A binder for this site on the major tail protein faced a mixed chemical problem. The surface combined aliphatic and aromatic side chains, which tend to seek shelter from water, with backbone groups and charges that need polar partners once covered. All structures and binding outcomes described here were computed predictions, not measurements.

Target sequence: MTMIGFESIEIRVLDEGEPVKDTNVFVLDGTQDKGATKKADITGLTSEIIKTFGSNLVYHTNAKGVGDISVGLELVDIPFKVLNEILGRKKVDDLISIGVDTEAPLCSLAIWSHDGKGQKIGIGFYKGRFSMEAIGVETKEKDNKELPTEKLTFVPMASDDSKTKGTYASFATTDEEVTKLRQNLKIAA

Starting minibinder, 66 residues: GIPEDFRNGEPREKRLDGEPVLVFLFESADDRFLVLIATPDDLLDFGSVDESEAEEIANSDTVSAN

Here is the predicted structure of the unmutated complex.
């Protein structure tokens, strides 16, 4: 399995409002110093690129094949509030609960890093849902000295926003593209 | 220069640490290029390069990751 290292992610819970940090926009930058690594495993995107070039087109991740795109994220020390927001967990009698009506909201996801010359680069997914995979469920995480690692899966779908309709993901390789991508992901105004 | 088919998005097979990978090149803004390094199943890396770096990539049998 091949994983892409990343330095931070930004997540927007897609609602009708403006982006507001810590309300519907969450930044996870791995500030804890436990030697943990943050990794992303992006599968299925390459086959969409190859299918596009097989039709002699430069870029069309909006081809109408249902892509099996999956983004696996390994994160350390995800704030409980963030996890509950992106998984759609709500309080019942002041207890965080999972019930018959629990549904993960639609989110956008940006994954950020820098290239070898210090240029900020990233990939953004316009629309999708998070789910959580069980890690270490057969043992107590704290008793095994295992880091509190959360493995999340994000399953992209095509954007229905007018600017990005039909697009699963876009890359940013310049500062101007980073700014544009953050706007199109609704992470910034 | 950069071969036209590579510039038009046809991938190249190259070696990353001795292993075969596909390398894609896409023109971006301001004479910059997006480089993708992938296998058929996985995206392995991506980055931004200028035209001279893209030409070096085009003419090499190997590629380096970030």
């Amino acid at each position: 399995m091949t994983m892409i290292g990343f330095e931070s992610i930004e997540i927007r819970v897609l609602d009708e409002g403006e982006p507001v940090k810590d309300t519907n926009v969450f930044v996870l930058d791995g500030t804890q110093d436990k030697g943990a690594t943050k990794k992303a495993d992006i599968t299925g995107l390459t086959s969409e690129i190859i299918k596009t070039f097989g039709s002699n087109l430069v870029y069309h991740t909006n081809a109408k094949g249902v892509g099996d795109i999956s983004v696996g994220l390994e994160l350390v020390d995800i704030p409980f509030k963030v996890l509950n927001e992106i998984l759609g967990r709500k309080k019942v009698d002041d207890l965080i609960s999972i019930g018959v009506d629990t549904e993960a909201p639609l989110c956008s996801l940006a994954i950020w890093s820098h290239d070898g010359k210090g240029q900020k680069i990233g990939i953004g997914f316009y629309k999708g849902r998070f789910s959580m995979e069980a890690i270490g469920v057969e043992t107590k995480e704290k008793d095994n000295k295992e880091l509190p690692t959360e493995k999340l899966t994000f399953v992209p779908m095509a954007s229905d926003d007018s600017k990005t309709k039909g697009t699963y993901a876009s890359f940013a390789t310049t500062d101007e593209e980073v700014t544009k991508l953050r706007q199109n992901l609704k992470i910034a105004a | 220069g950069i071969p036209e088919d590579f510039r038009n998005g046809e991938p190249r097979e190259k070696r990353l640490d001795g292993e075969p990978v596909l390398v894609f090149l896409f023109e971006s803004a301001d004479d910059r290029f997006l480089v993708l390094i992938a296998t058929p199943d996985d995206l392995l890396d991506f980055g931004s390069v200028d035209e001279s770096e893209a030409e070096e990539i085009a003419n090499s049998d190997t590629v380096s990751a970030n």

## Step 1: F26M/E53L

Binder Phe26 rested against target Phe53, and binder Glu53 formed a salt bridge with target Lys117. In predicted binding, the F26M/E53L variant was impaired relative to the start. It could not be placed reliably, and losing either the aromatic contact or the charge pair may have been responsible.

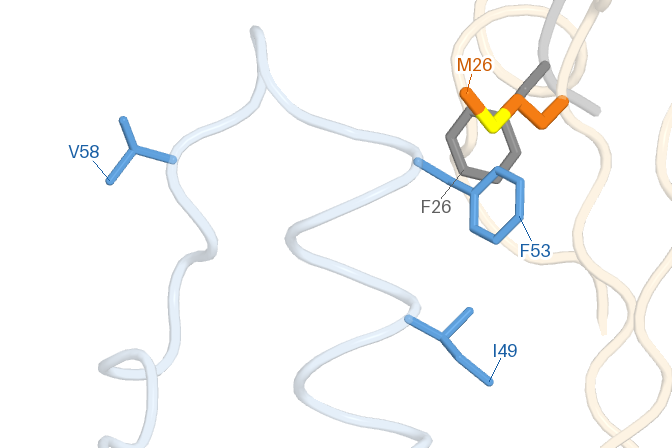
F26M near target Ile49, Phe53 and Val58, with the old side chain gray, the new one orange and target residues blue. Throughout, dashed lines are the polar contacts of just the one model drawn; the text counts only contacts that most of the models share.

## Step 2: R32N/L44I/D50L

Binder Arg32 had no steady partner, while Leu44 grazed target Thr2 and Ile4, and Asp50 grazed target Lys117. With R32N/L44I/D50L on the binder, expected affinity fell. No dependable binding geometry emerged, and the sparse original contacts did not explain the loss.

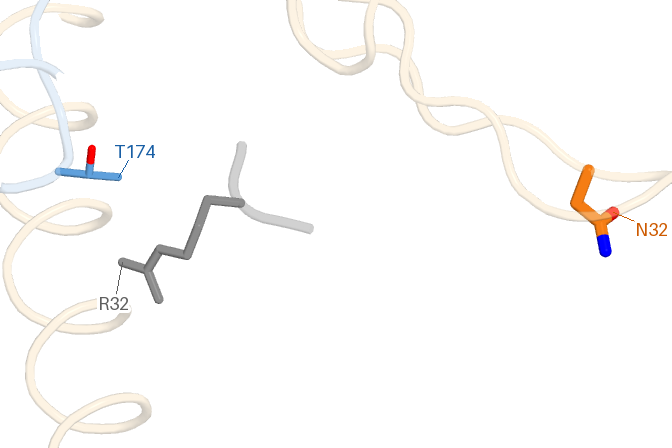
R32N near target Thr174, with the variant laid onto the earlier design's pose.

## Step 3: L36F/F46N

Binder Leu36 and Phe46 both touched target Phe171, and Phe46 also covered target Ile121, Gly122 and Ile123. As for L36F/F46N, the variant was predicted to bind more loosely. Its placement was uncertain. A polar amide probably suited this greasy patch poorly, although crowding at position 36 could also have contributed.

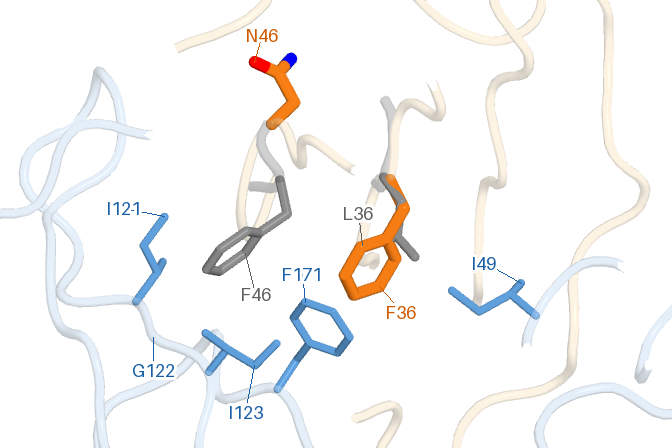
L36F/F46N superimposed on the earlier pose, near target Ile49, Ile121, Ile123 and Phe171.

## Step 4: F24V

Binder Phe24, on the second strand, lay against target Thr46, Ile49 and Ile50. Upon F24V, the modelled complex formed less readily. It had no well-defined arrangement. Valine kept the hydrophobic character but probably lacked the reach to cover these helical residues.

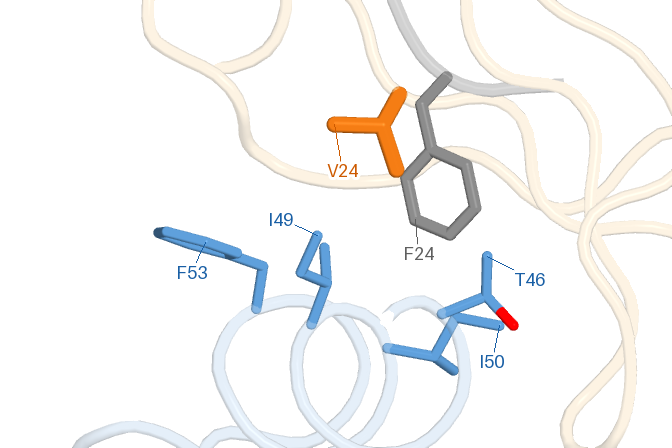
F24V beside target Thr46, Ile49, Ile50 and Phe53.

## Step 5: L43V

Binder Leu43, on the fourth strand, contacted target Ile4, Ile42 and Phe171, and shared a backbone hydrogen bond with Ile42. Computed binding was impaired in the L43V variant. Its contacts could not be assigned, but the shorter side chain may have left a hydrophobic gap beside the paired backbones.

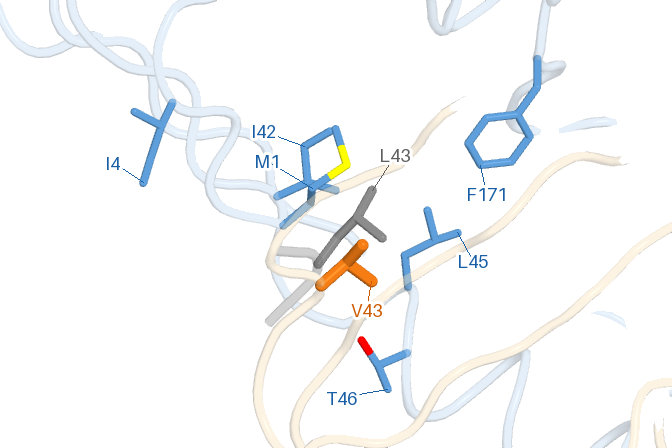
L43V among target Ile4, Ile42 and Phe171.

## Step 6: P40A/G47H

Binder Pro40, in a loop, brushed target Thr46 and Ser47, while binder Gly47 brushed target Ile121 and Thr173. When the binder carried P40A/G47H, its predicted affinity dropped. No reliable complex emerged. A loosened loop and a crowded histidine were both plausible causes.

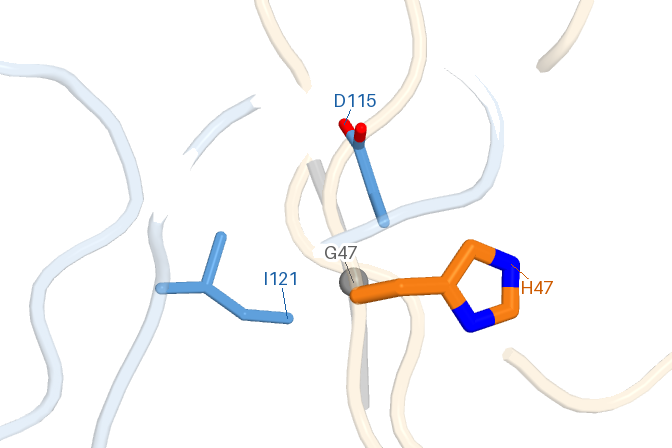
G47H near target Asp115 and Ile121.

## Step 7: G47A

Here binder Gly47, just within reach of target Ile121 and Thr173, was replaced alone. The G47A variant was predicted to bind much like the running best. Alanine only skimmed Ile121, and elsewhere binder Glu10 met target Asn56. A methyl group seemed tolerated without adding much, and the starting design remained the running best.

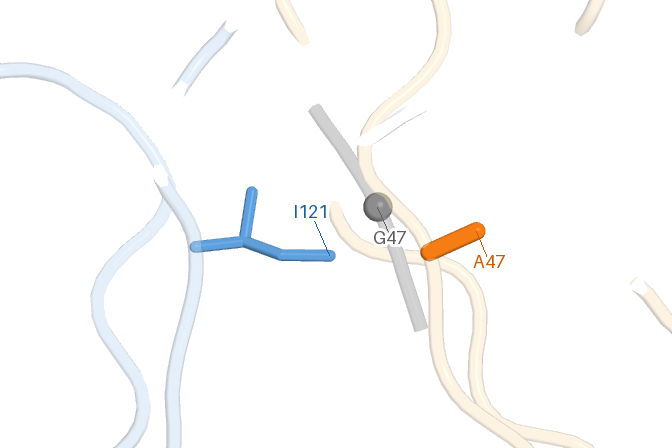
G47A beside target Ile121.

## Step 8: D42R

Binder Asp42, on the fourth strand, sat close to another negative charge, target Asp41. Upon D42R, the modelled complex formed more readily, and this variant became the running best. Arginine made a salt bridge with target Asp41 and packed against target Met1 and Thr43. The gain probably came from turning repulsion into attraction, with the long side chain supplying extra contact.

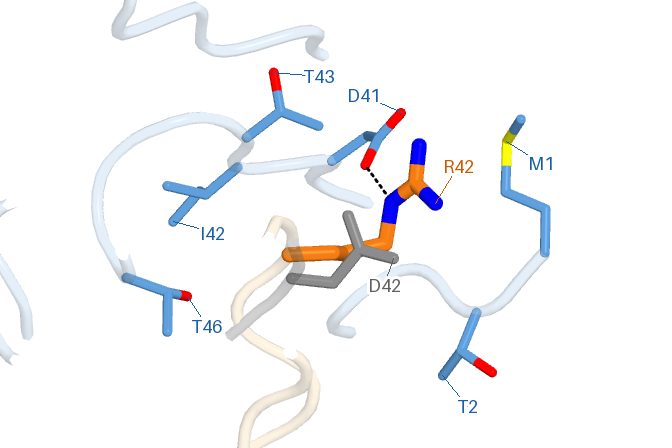
D42R with target Met1, Asp41 and Thr43.

## Step 9: F46L

The ring of binder Phe46 spanned target Ile121, Gly122, Ile123 and Phe171. Predicted binding of the F46L variant was severely impaired. It found no convincing position on the target, suggesting that a smaller hydrophobic group could not stand in for the broad, flat ring.

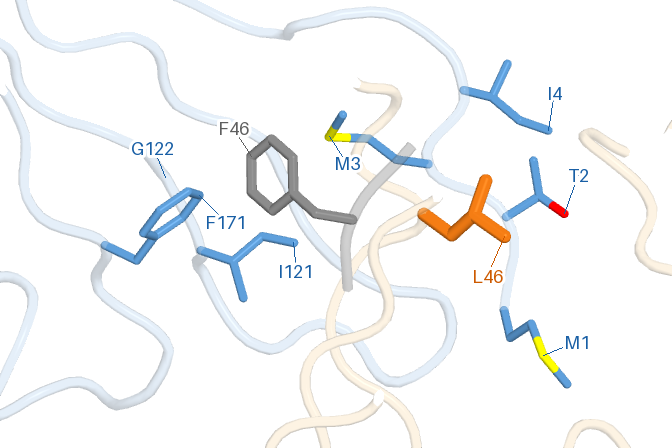
F46L near target Ile4, Ile121, Gly122 and Phe171.

## Step 10: F46I

Isoleucine next replaced binder Phe46 over the same patch around target Ile121 and Phe171. With F46I, expected affinity fell sharply. The geometry was again unresolved. Isoleucine generally suits strands, so the likelier problem, as with leucine, was the loss of aromatic size and shape.

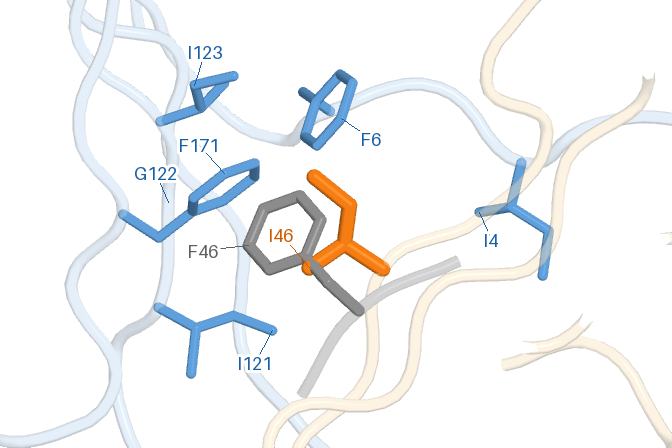
F46I near target Ile121, Gly122, Ile123 and Phe171.

## Step 11: S48L

Binder Ser48, further along the fourth strand, touched only target Thr173. As for S48L, the variant was predicted to bind more tightly, and it became the running best. Leucine kept that contact and reached target Asp115, Gln119 and Ile121. Elsewhere, binder Glu10 met target Gly54, while binder Glu53 lost its salt bridge to target Lys117. Broader packing by the larger nonpolar side chain apparently outweighed that loss.

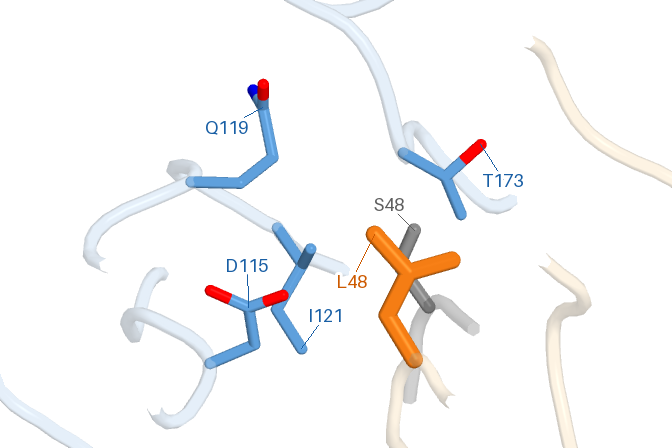
S48L with target Asp115, Gln119, Ile121 and Thr173.

## Step 12: L22I/G47S/S52D

Binder Leu22 leaned on target Ile50, binder Gly47 grazed target Ile121, and binder Ser52, in the second helix, had no steady partner. In computed binding, the L22I/G47S/S52D variant was improved, and all three substitutions were carried forward.

The new Ile22 and Ser47 only brushed target Thr46 and Ile121, respectively, and Asp52 remained unpartnered. Binder Glu10 gained packing and hydrogen bonding with target Ser55, and binder Pro11 shifted from target Leu57 to Tyr59. The benefit may have been indirect, and no single substitution could be credited.

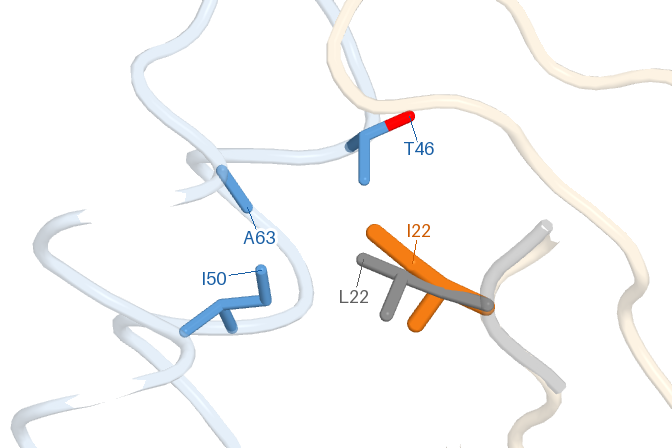
L22I near target Thr46, Ile50 and Ala63.

## Step 13: L48W/D50W

Binder Leu48 nestled among target Asp115, Gln119, Ile121 and Thr173, and binder Asp50 now formed a salt bridge with target Lys117. Once the binder carried L48W/D50W, its predicted affinity fell steeply. No trustworthy placement remained. Tryptophan may have overfilled the space at position 48, but the lost charge pair offered another explanation.

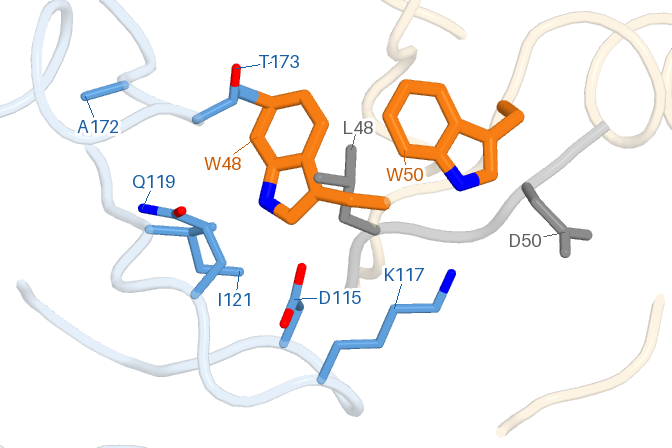
L48W/D50W near target Asp115, Lys117, Gln119, Ile121 and Thr173.

## Step 14: L34F

Binder Leu34, on the third strand, sat against target Phe171 and Thr173. The L34F variant was predicted to bind far more loosely. Its interface could not be defined, which suggested that a space suited to leucine could not accommodate a larger, rigid ring.

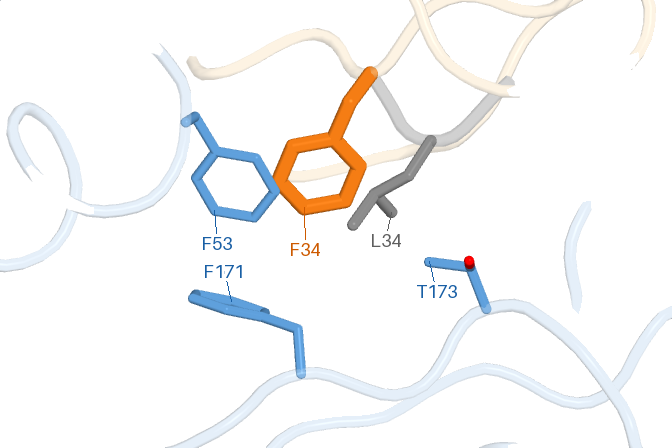
L34F beside target Phe53, Phe171 and Thr173.

## Step 15: L36N/L43F/D50E

Binder Leu36 contacted target Ile49 and Phe171, binder Leu43 contacted target Ile4 and Ile42, and binder Asp50 paired with target Lys117. Upon L36N/L43F/D50E, the modelled complex formed much less readily. Its arrangement was uncertain. Glutamate preserved the charge, so polarity at position 36 or bulk at position 43 seemed likelier causes, though neither was tested alone.

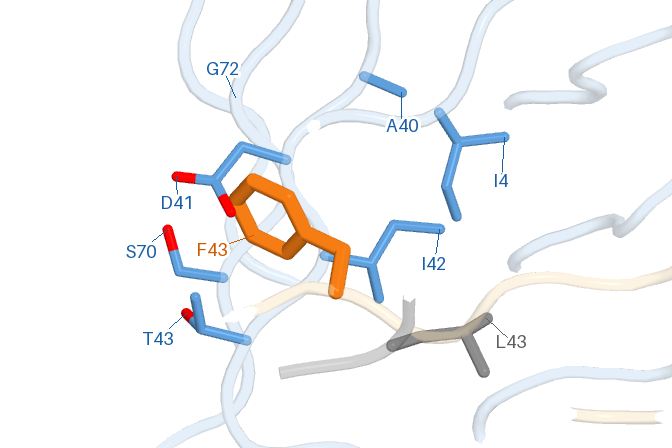
L43F overlaid on the earlier pose, near target Ile4, Asp41, Ile42 and Thr43.

## Step 16: D41S/A65L

Binder Asp41, in a loop, touched target Val66 and shared a backbone hydrogen bond with target Gly44, while binder Ala65 had no steady contact. Predicted binding improved in the D41S/A65L variant, which became the running best. Serine kept the backbone bond but not the Val66 contact, and leucine lightly touched target Thr2. These small changes neither explained the gain nor showed which substitution mattered.

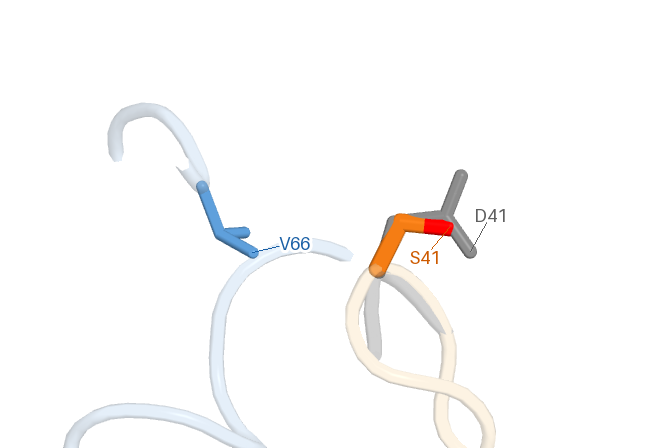
D41S near target Val66.

## The resulting design

The best design overall carried L22I/D41S/D42R/G47S/S48L/S52D/A65L. It had a confidently modelled interface and was predicted to bind far better than the start.

Final sequence: GIPEDFRNGEPREKRLDGEPVIVFLFESADDRFLVLIATPSRLLDFSLVDEDEAEEIANSDTVSLN

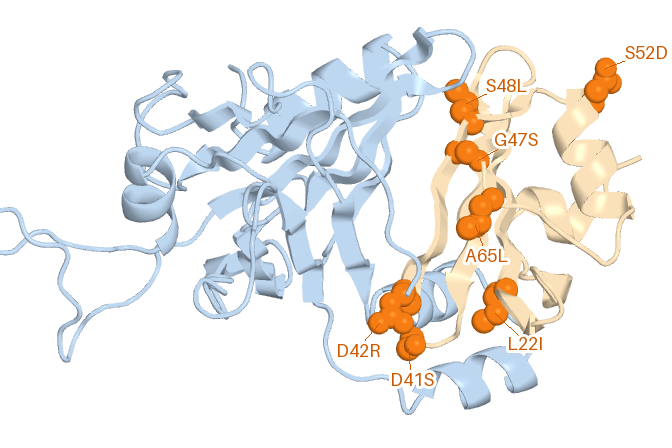
The whole final complex, with the target pale blue, the binder pale orange and side chains that differ from the start as orange spheres.

## What the target wanted

The predictions favored a closely fitted hydrophobic face on the binder's strands. Phe46 covered the target patch around Ile121 and Phe171, and Phe24 covered target Thr46, Ile49 and Ile50. Leucine suited binder positions 34, 43 and 48. Binder Phe26 and Leu36 completed this face, although they were only ever changed alongside other residues.

Around it, the predictions favored complementary charge, most clearly binder Arg42 opposite target Asp41. The final model also paired binder Asp50 with target Lys117 and binder Arg32 with target Asp115. Backbone hydrogen bonds tied binder positions 39, 41 and 43 to target Thr46, Gly44 and Ile42, and small residues were tolerated at binder position 47.

The predictions argued against a negative charge at binder position 42, smaller aliphatic replacements at positions 24, 43 and 46, and phenylalanine at position 34. Combined substitutions also cast doubt on polar residues within the hydrophobic face and on tryptophans at positions 48 and 50.